A nanobody against a PTS sugar transporter subunit, swap by swap

Our target is subunit IIA of a PTS sugar transporter from Lactobacillales, possibly just one domain of the protein. The site spans a helix carrying R51, a loop through S55, I59 and E61, a strand bearing H67, and a second loop from N90 to D93, with more helical surface nearby.

The target sequence: MDIRDLLLKNVMIMDLKGTTKEAVIDEMVAKYHAEGIVTDADEYRNDILKRESESTTGIGEGIAMPHAKDSAVTRATVLFAKSTKGVDFNALDGQPVHLFFMIAAPEGANNEHLAALAALSSTFDQ

The starting nanobody: QVQLQESGGGLVQAGGSLRLSCAASGNTSYLIMMGWYRQAPGKEREFVAAITRKRYTKYADSVKGRFTISRDNAKNTVYLQMNSLKPEDTAVYYCASTLEAYWGQGTQVTVSS

We number each chain sequentially, without an antibody scheme. Every structure and every shift in binding here is computed, and none has been checked by experiment. Each candidate is made from the best design so far, which we call the parent, and compared with it.

We begin in the binder's CDR3 with L99S, replacing a leucine that rests against target H67. When this swap is modeled, the complex is destabilized, and no reliable pose emerges. Serine probably offers too little nonpolar surface to cover the histidine ring. We keep the parent.

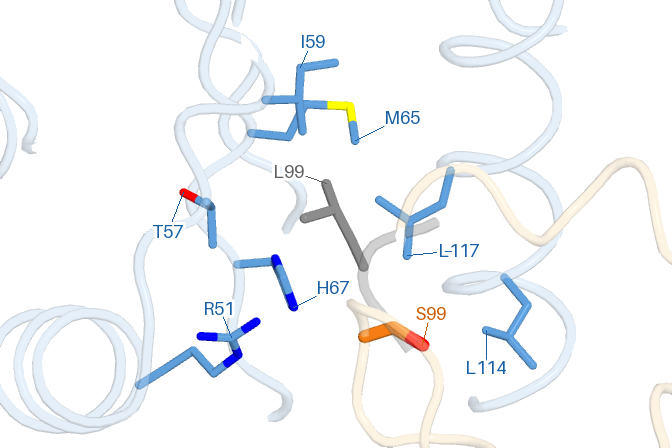
L99S near target M65, H67 and L117, with the old side chain gray, the new one orange and target residues blue. These views use one predicted model apiece and draw its polar contacts as dashes; the text follows the consensus of the predictions, so the two can differ.

In CDR2, T52I replaces a threonine that only grazes target I59 and L92. If it is introduced, binding is predicted to weaken, so the parent stays. The model cannot place this candidate with confidence. Those neighbors are hydrophobic, but there may be little room for a larger side chain.

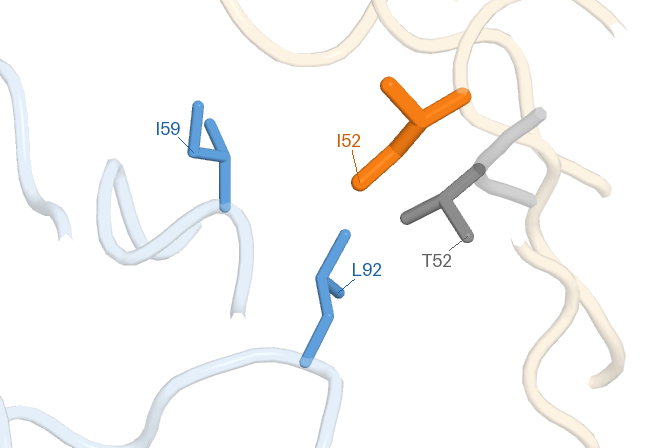
T52I beside target I59 and L92.

Now the binder is changed by K58Q, at a CDR2 lysine that hydrogen-bonds to target N90 and leans on L92. What follows is a predicted enhancement of binding. Glutamine keeps L92, reaches target S55 and trades the N90 bond for one to the backbone of target T56. A neutral amide, able to donate and accept hydrogen bonds, plausibly suits these loops better than a positive charge. This becomes the parent.

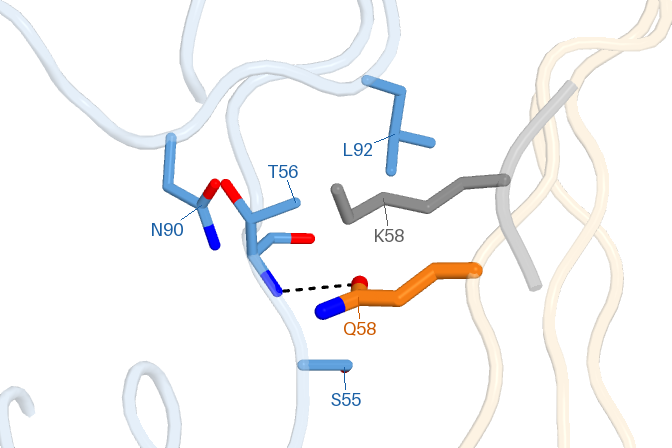
K58Q among target S55, T56, N90 and L92.

Next come Y30F, Y56T, L99G and E100Y. Binder Y30 has no steady partner, Y56 lies against target L92 and D93, and L99 against H67 and I103. Binder E100 makes a salt bridge to target R51 and a hydrogen bond to H67. Bearing these swaps, the binder is predicted to bind far less strongly, and we discard it. No trustworthy pose appears. Stripping two packing side chains and an acid could explain this, though we cannot apportion the blame.

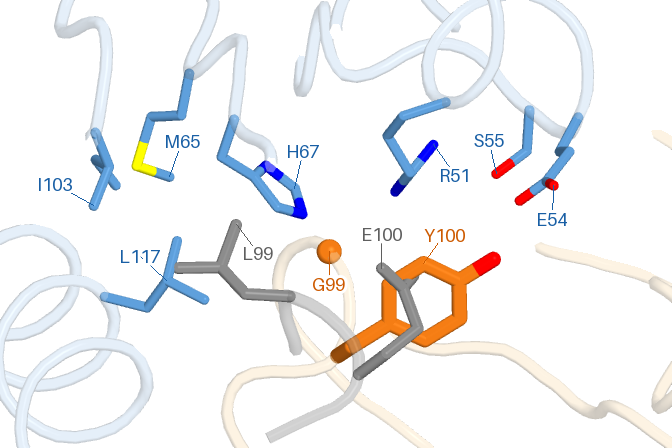
L99G and E100Y near target R51, H67 and I103.

Consider Q58K, T98W and E100G. Binder Q58 holds target S55, T56 and L92, T98 brushes M65, and E100 engages R51 and H67. Our entry for this candidate is a large predicted regression from the parent, with no dependable pose. Restoring lysine undoes the earlier gain, while tryptophan may crowd the interface and glycine cannot form a salt bridge.

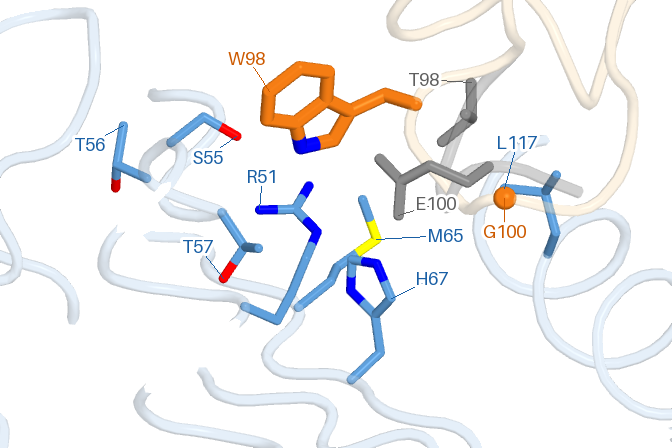
T98W and E100G, laid onto the earlier design's pose, near target R51, M65 and H67.

We turn to S29T, T52I and Y56E. Binder S29 makes no lasting contact, T52 skims target I59 and L92, and Y56 covers L92 and D93. The combination yields a binder expected to grip much less firmly, and its placement is uncertain. T52I was already unfavorable alone, and a glutamate near target D93 may add repulsion. The parent stands.

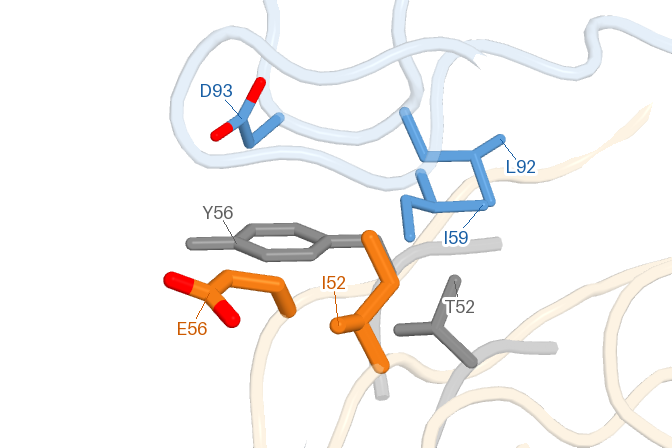
Y56E and T52I beside target I59, L92 and D93.

Take Y30R, T98G, L99V and Y102K. Binder Y30 and Y102 lack steady partners, T98 lightly meets target M65, and L99 contacts H67 and I103. When these are modeled, the complex is greatly destabilized and settles on no convincing pose. A smaller, more flexible CDR3 surface might be responsible, but no swap is isolated. We set it aside.

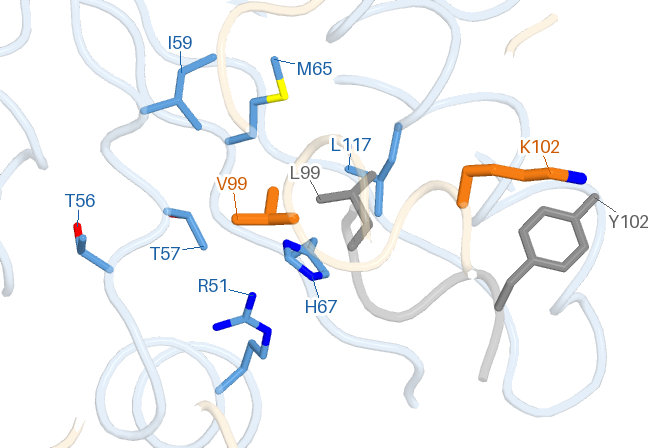
L99V and Y102K near target R51, M65 and H67.

Then we have Y30V, I32L, T52V and Q58H. In CDR1, Y30 has no regular contact and I32 just reaches target I59. Binder T52 grazes I59 and L92, and Q58 meets S55, T56 and L92. If these go in, predicted binding weakens sharply, and the parent remains. Without a credible pose, losing the glutamine's backbone bond is only one possible cause.

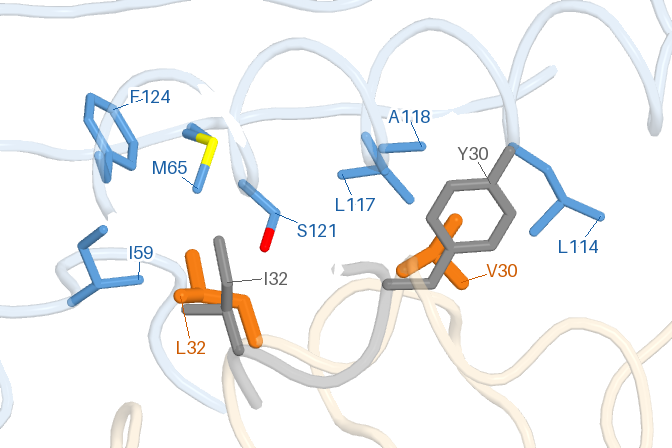
I32L and Y30V near target I59, M65 and L117.

The binder is now changed by A101F, at a CDR3 alanine with no steady hold on the target. What follows is essentially no net effect on predicted binding. The ring lies against target H67, N111, L114 and A115, and its backbone bonds to N111. Binder Y30, I32 and T98 also gain contacts, while L99 loses target I103. The contacts do not explain why so much added surface brings no benefit. The swap is not carried forward.

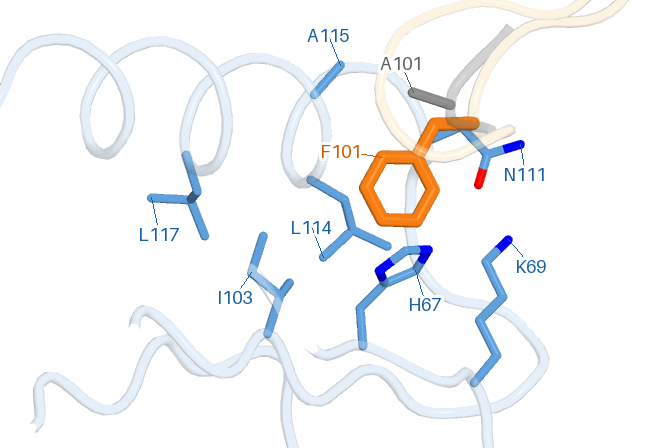
A101F among target H67, N111, L114 and A115.

Now look at I32F, M33A, T52S and T98I. Binder M33 rests on target I59, while the others make glancing contacts: I32 with I59, T52 with I59 and L92, and T98 with M65. Bearing these swaps, the binder is predicted to bind more strongly, and becomes the parent.

The pose shifts. Binder F32 spreads across target I59, M65, L120, S121 and F124, while A33 and S52 touch only lightly. The I98 backbone bonds to target R51, and binder R53 bonds to S121. Binder Q58 moves from target T56 to N90 and A91, and L99 leaves H67 and I103. Smaller residues at 33 and 52 may let the aromatic ring settle onto a hydrophobic patch, but the credit belongs to the group.

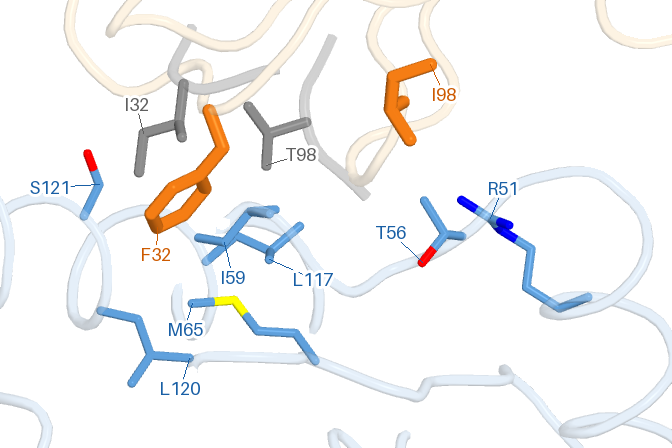
I32F and T98I near target R51, I59, M65 and L120.

Next are F32L, Y56K and Q58T. Binder F32 covers that patch, Y56 contacts target E61, L92 and D93, and Q58 bonds to N90 and A91 beside L92. The entry here is a steep predicted regression from the parent, with no reliable pose. Lysine might seem suited to the nearby acids, but losing two rings and shortening the glutamine may outweigh any attraction.

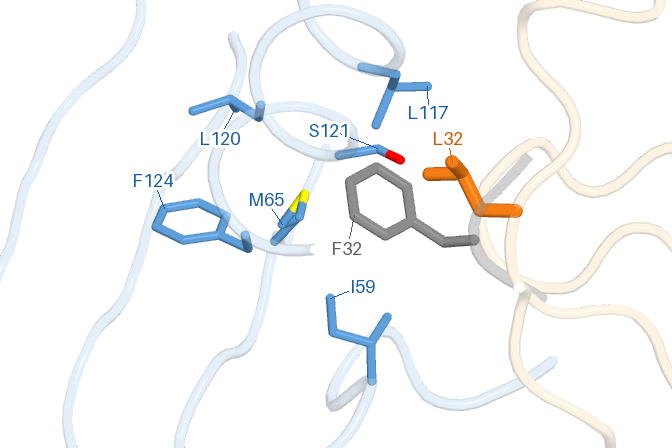
F32L beside target I59, M65, L120 and F124.

We move to F32T, R53P, I98L and L99V. Binder F32 sits on the patch around target I59, R53 engages S121 and D125, and the I98 backbone bonds to R51. Binder L99 contacts target T57, I59, M65 and L117, with a backbone bond to H113. These swaps yield a binder predicted to grip about as firmly, so the parent stays. In a shifted pose, T32 meets target A119, P53 loses contact, L98 finds M65, and V99 reaches H67, L114 and A118. The new packing apparently offsets the losses, so an aromatic at 32 is not the only workable arrangement.

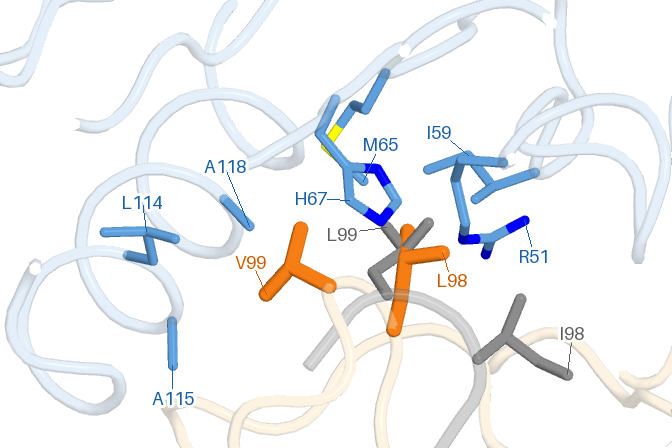
L99V and I98L near target M65, H67, L114 and A118.

Consider A50L, Q58E and E100R. Binder A50 skims target L92, Q58 bonds to N90 and A91, and E100 now lies against L114 and L117. When these are modeled, the complex is strongly destabilized, and we keep the parent. The pose moves, with L50 against target L92 and E58 turned toward S55 and T56. Binder R100 gains a salt bridge to target E54 but sits close to the positive R51. That repulsion and the lost bonds to N90 and A91 are plausible costs.

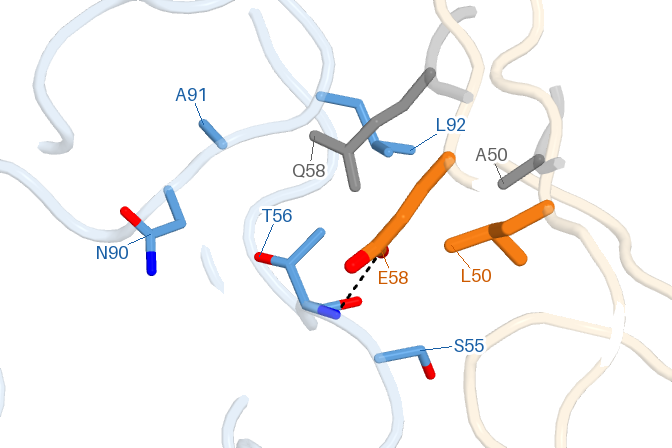
Q58E and A50L among target S55, T56, N90 and L92.

Take F32S, I98D, L99I and E100S. Binder F32 covers target I59 and its neighbors, I98 bonds to R51, L99 contacts the surface around M65, and E100 meets L114 and L117. If these are introduced, binding is expected to weaken, leaving the parent in place. Binder I99 touches target M65, H67 and L117 and makes a backbone bond to H67, but S32 and S100 scarcely reach the target and D98 loses its hold. The small polar replacements probably give up too much contact.

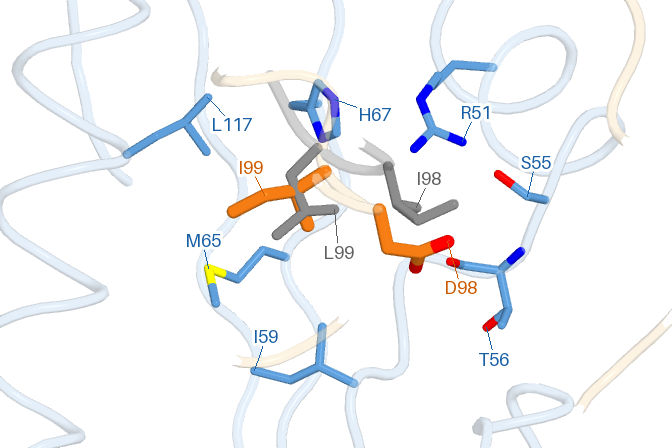
L99I and I98D near target R51, M65, H67 and L117.

The binder is next changed by L99I, E100D and A101F. Its L99 lies among target T57, I59, M65 and L117, E100 meets L114 and L117, and A101 has no steady partner. What follows is a predicted enhancement, and we adopt this as the parent.

In a shifted pose, I99 rests on target M65 and H67. Binder D100 forms a salt bridge with target R51 and bonds to H67 through both backbone and side chain, although the like-charged E54 is close. Binder F101 nestles among target H67, K69, I103, N111 and L114, with a backbone bond to N111. A101F alone was neutral in an earlier parent, so its value may depend on its neighbors.

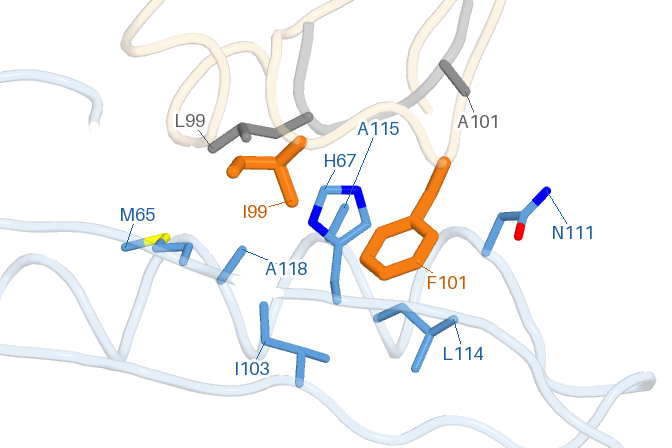
L99I and A101F among target M65, H67, I103 and L114.

Now come F32Y, A33S and I98F. Binder F32 contacts target I59, M65 and S122, A33 touches I59, and I98 lies on T57 and I59 while bonding to R51. Bearing these swaps, the binder is predicted to bind much less strongly, and is dropped. Binder Y32 bonds to target D125 but leaves M65, S33 makes only faint contact, and F98 meets I59 and M65 without the R51 bond. Residues 99 to 101 each lose a contact, suggesting that the added bulk displaces CDR3.

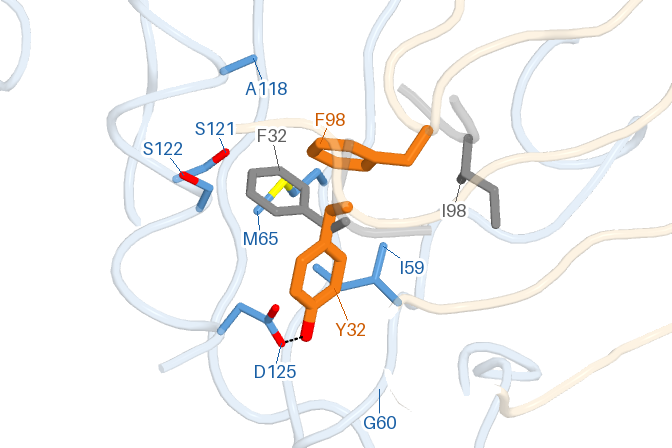
F32Y and I98F near target I59, M65, S122 and D125.

We also have A33S by itself, at the alanine touching target I59. Its entry is a predicted regression from the parent, milder than with the combined swaps. Serine still meets I59, and binder Y102 gains target A115, so the contacts offer no clear explanation. Perhaps a hydroxyl is costly to bury against isoleucine. The parent stays.

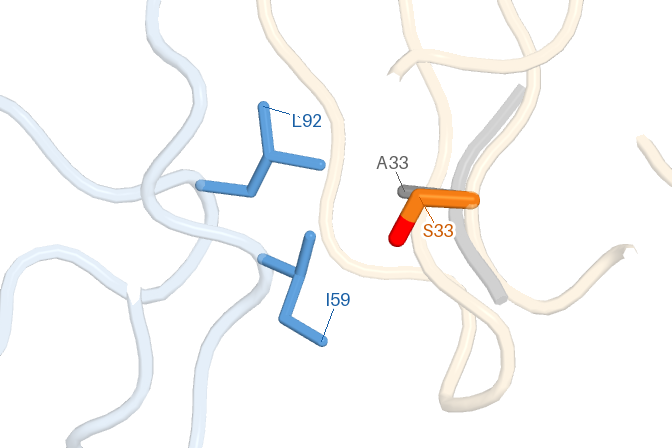
A33S beside target I59 and L92.

The best design overall therefore carries I32F, M33A, T52S, K58Q, T98I, L99I, E100D and A101F. It is predicted to bind far better than the start, with a confidently modeled interface.

Its sequence: QVQLQESGGGLVQAGGSLRLSCAASGNTSYLFAMGWYRQAPGKEREFVAAISRKRYTQYADSVKGRFTISRDNAKNTVYLQMNSLKPEDTAVYYCASIIDFYWGQGTQVTVSS

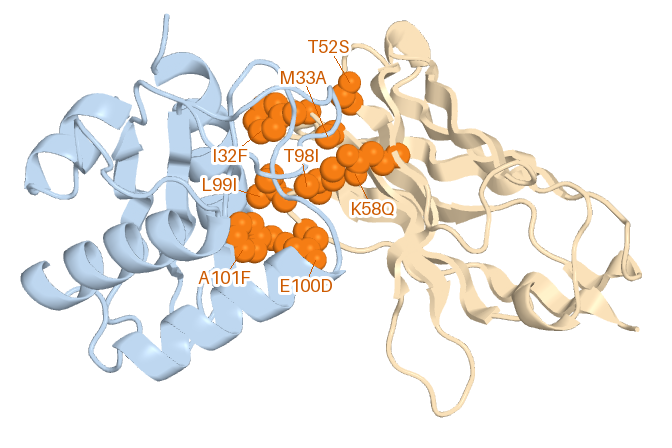
The whole final complex, with the target pale blue, the binder pale orange and side chains that differ from the start as orange spheres.

So what does this target want? The predictions favor nonpolar cover for target I59, M65 and H67, supplied by phenylalanine at binder position 32, alanine at 33 and isoleucines at 98 and 99. Alongside these, they favor aspartate at 100 for target R51 and H67, and phenylalanine at 101 against I103 and L114, though most of these residues arrived in groups. Near target N90 and L92, they favor a neutral glutamine at 58 and a small residue at 52. The design also keeps binder Y56 against target D93, K54 paired with target E61, and framework contacts from Y37 and F47 to target S55 and from R45 to target E54.

The predictions argue against serine at binder 33 or 99, isoleucine at 52 and lysine at 58. With less certainty, since these came in combinations, they also discourage large aromatics at 98, losing the tyrosine at 56, and a positive charge at 100 beside the target's R51.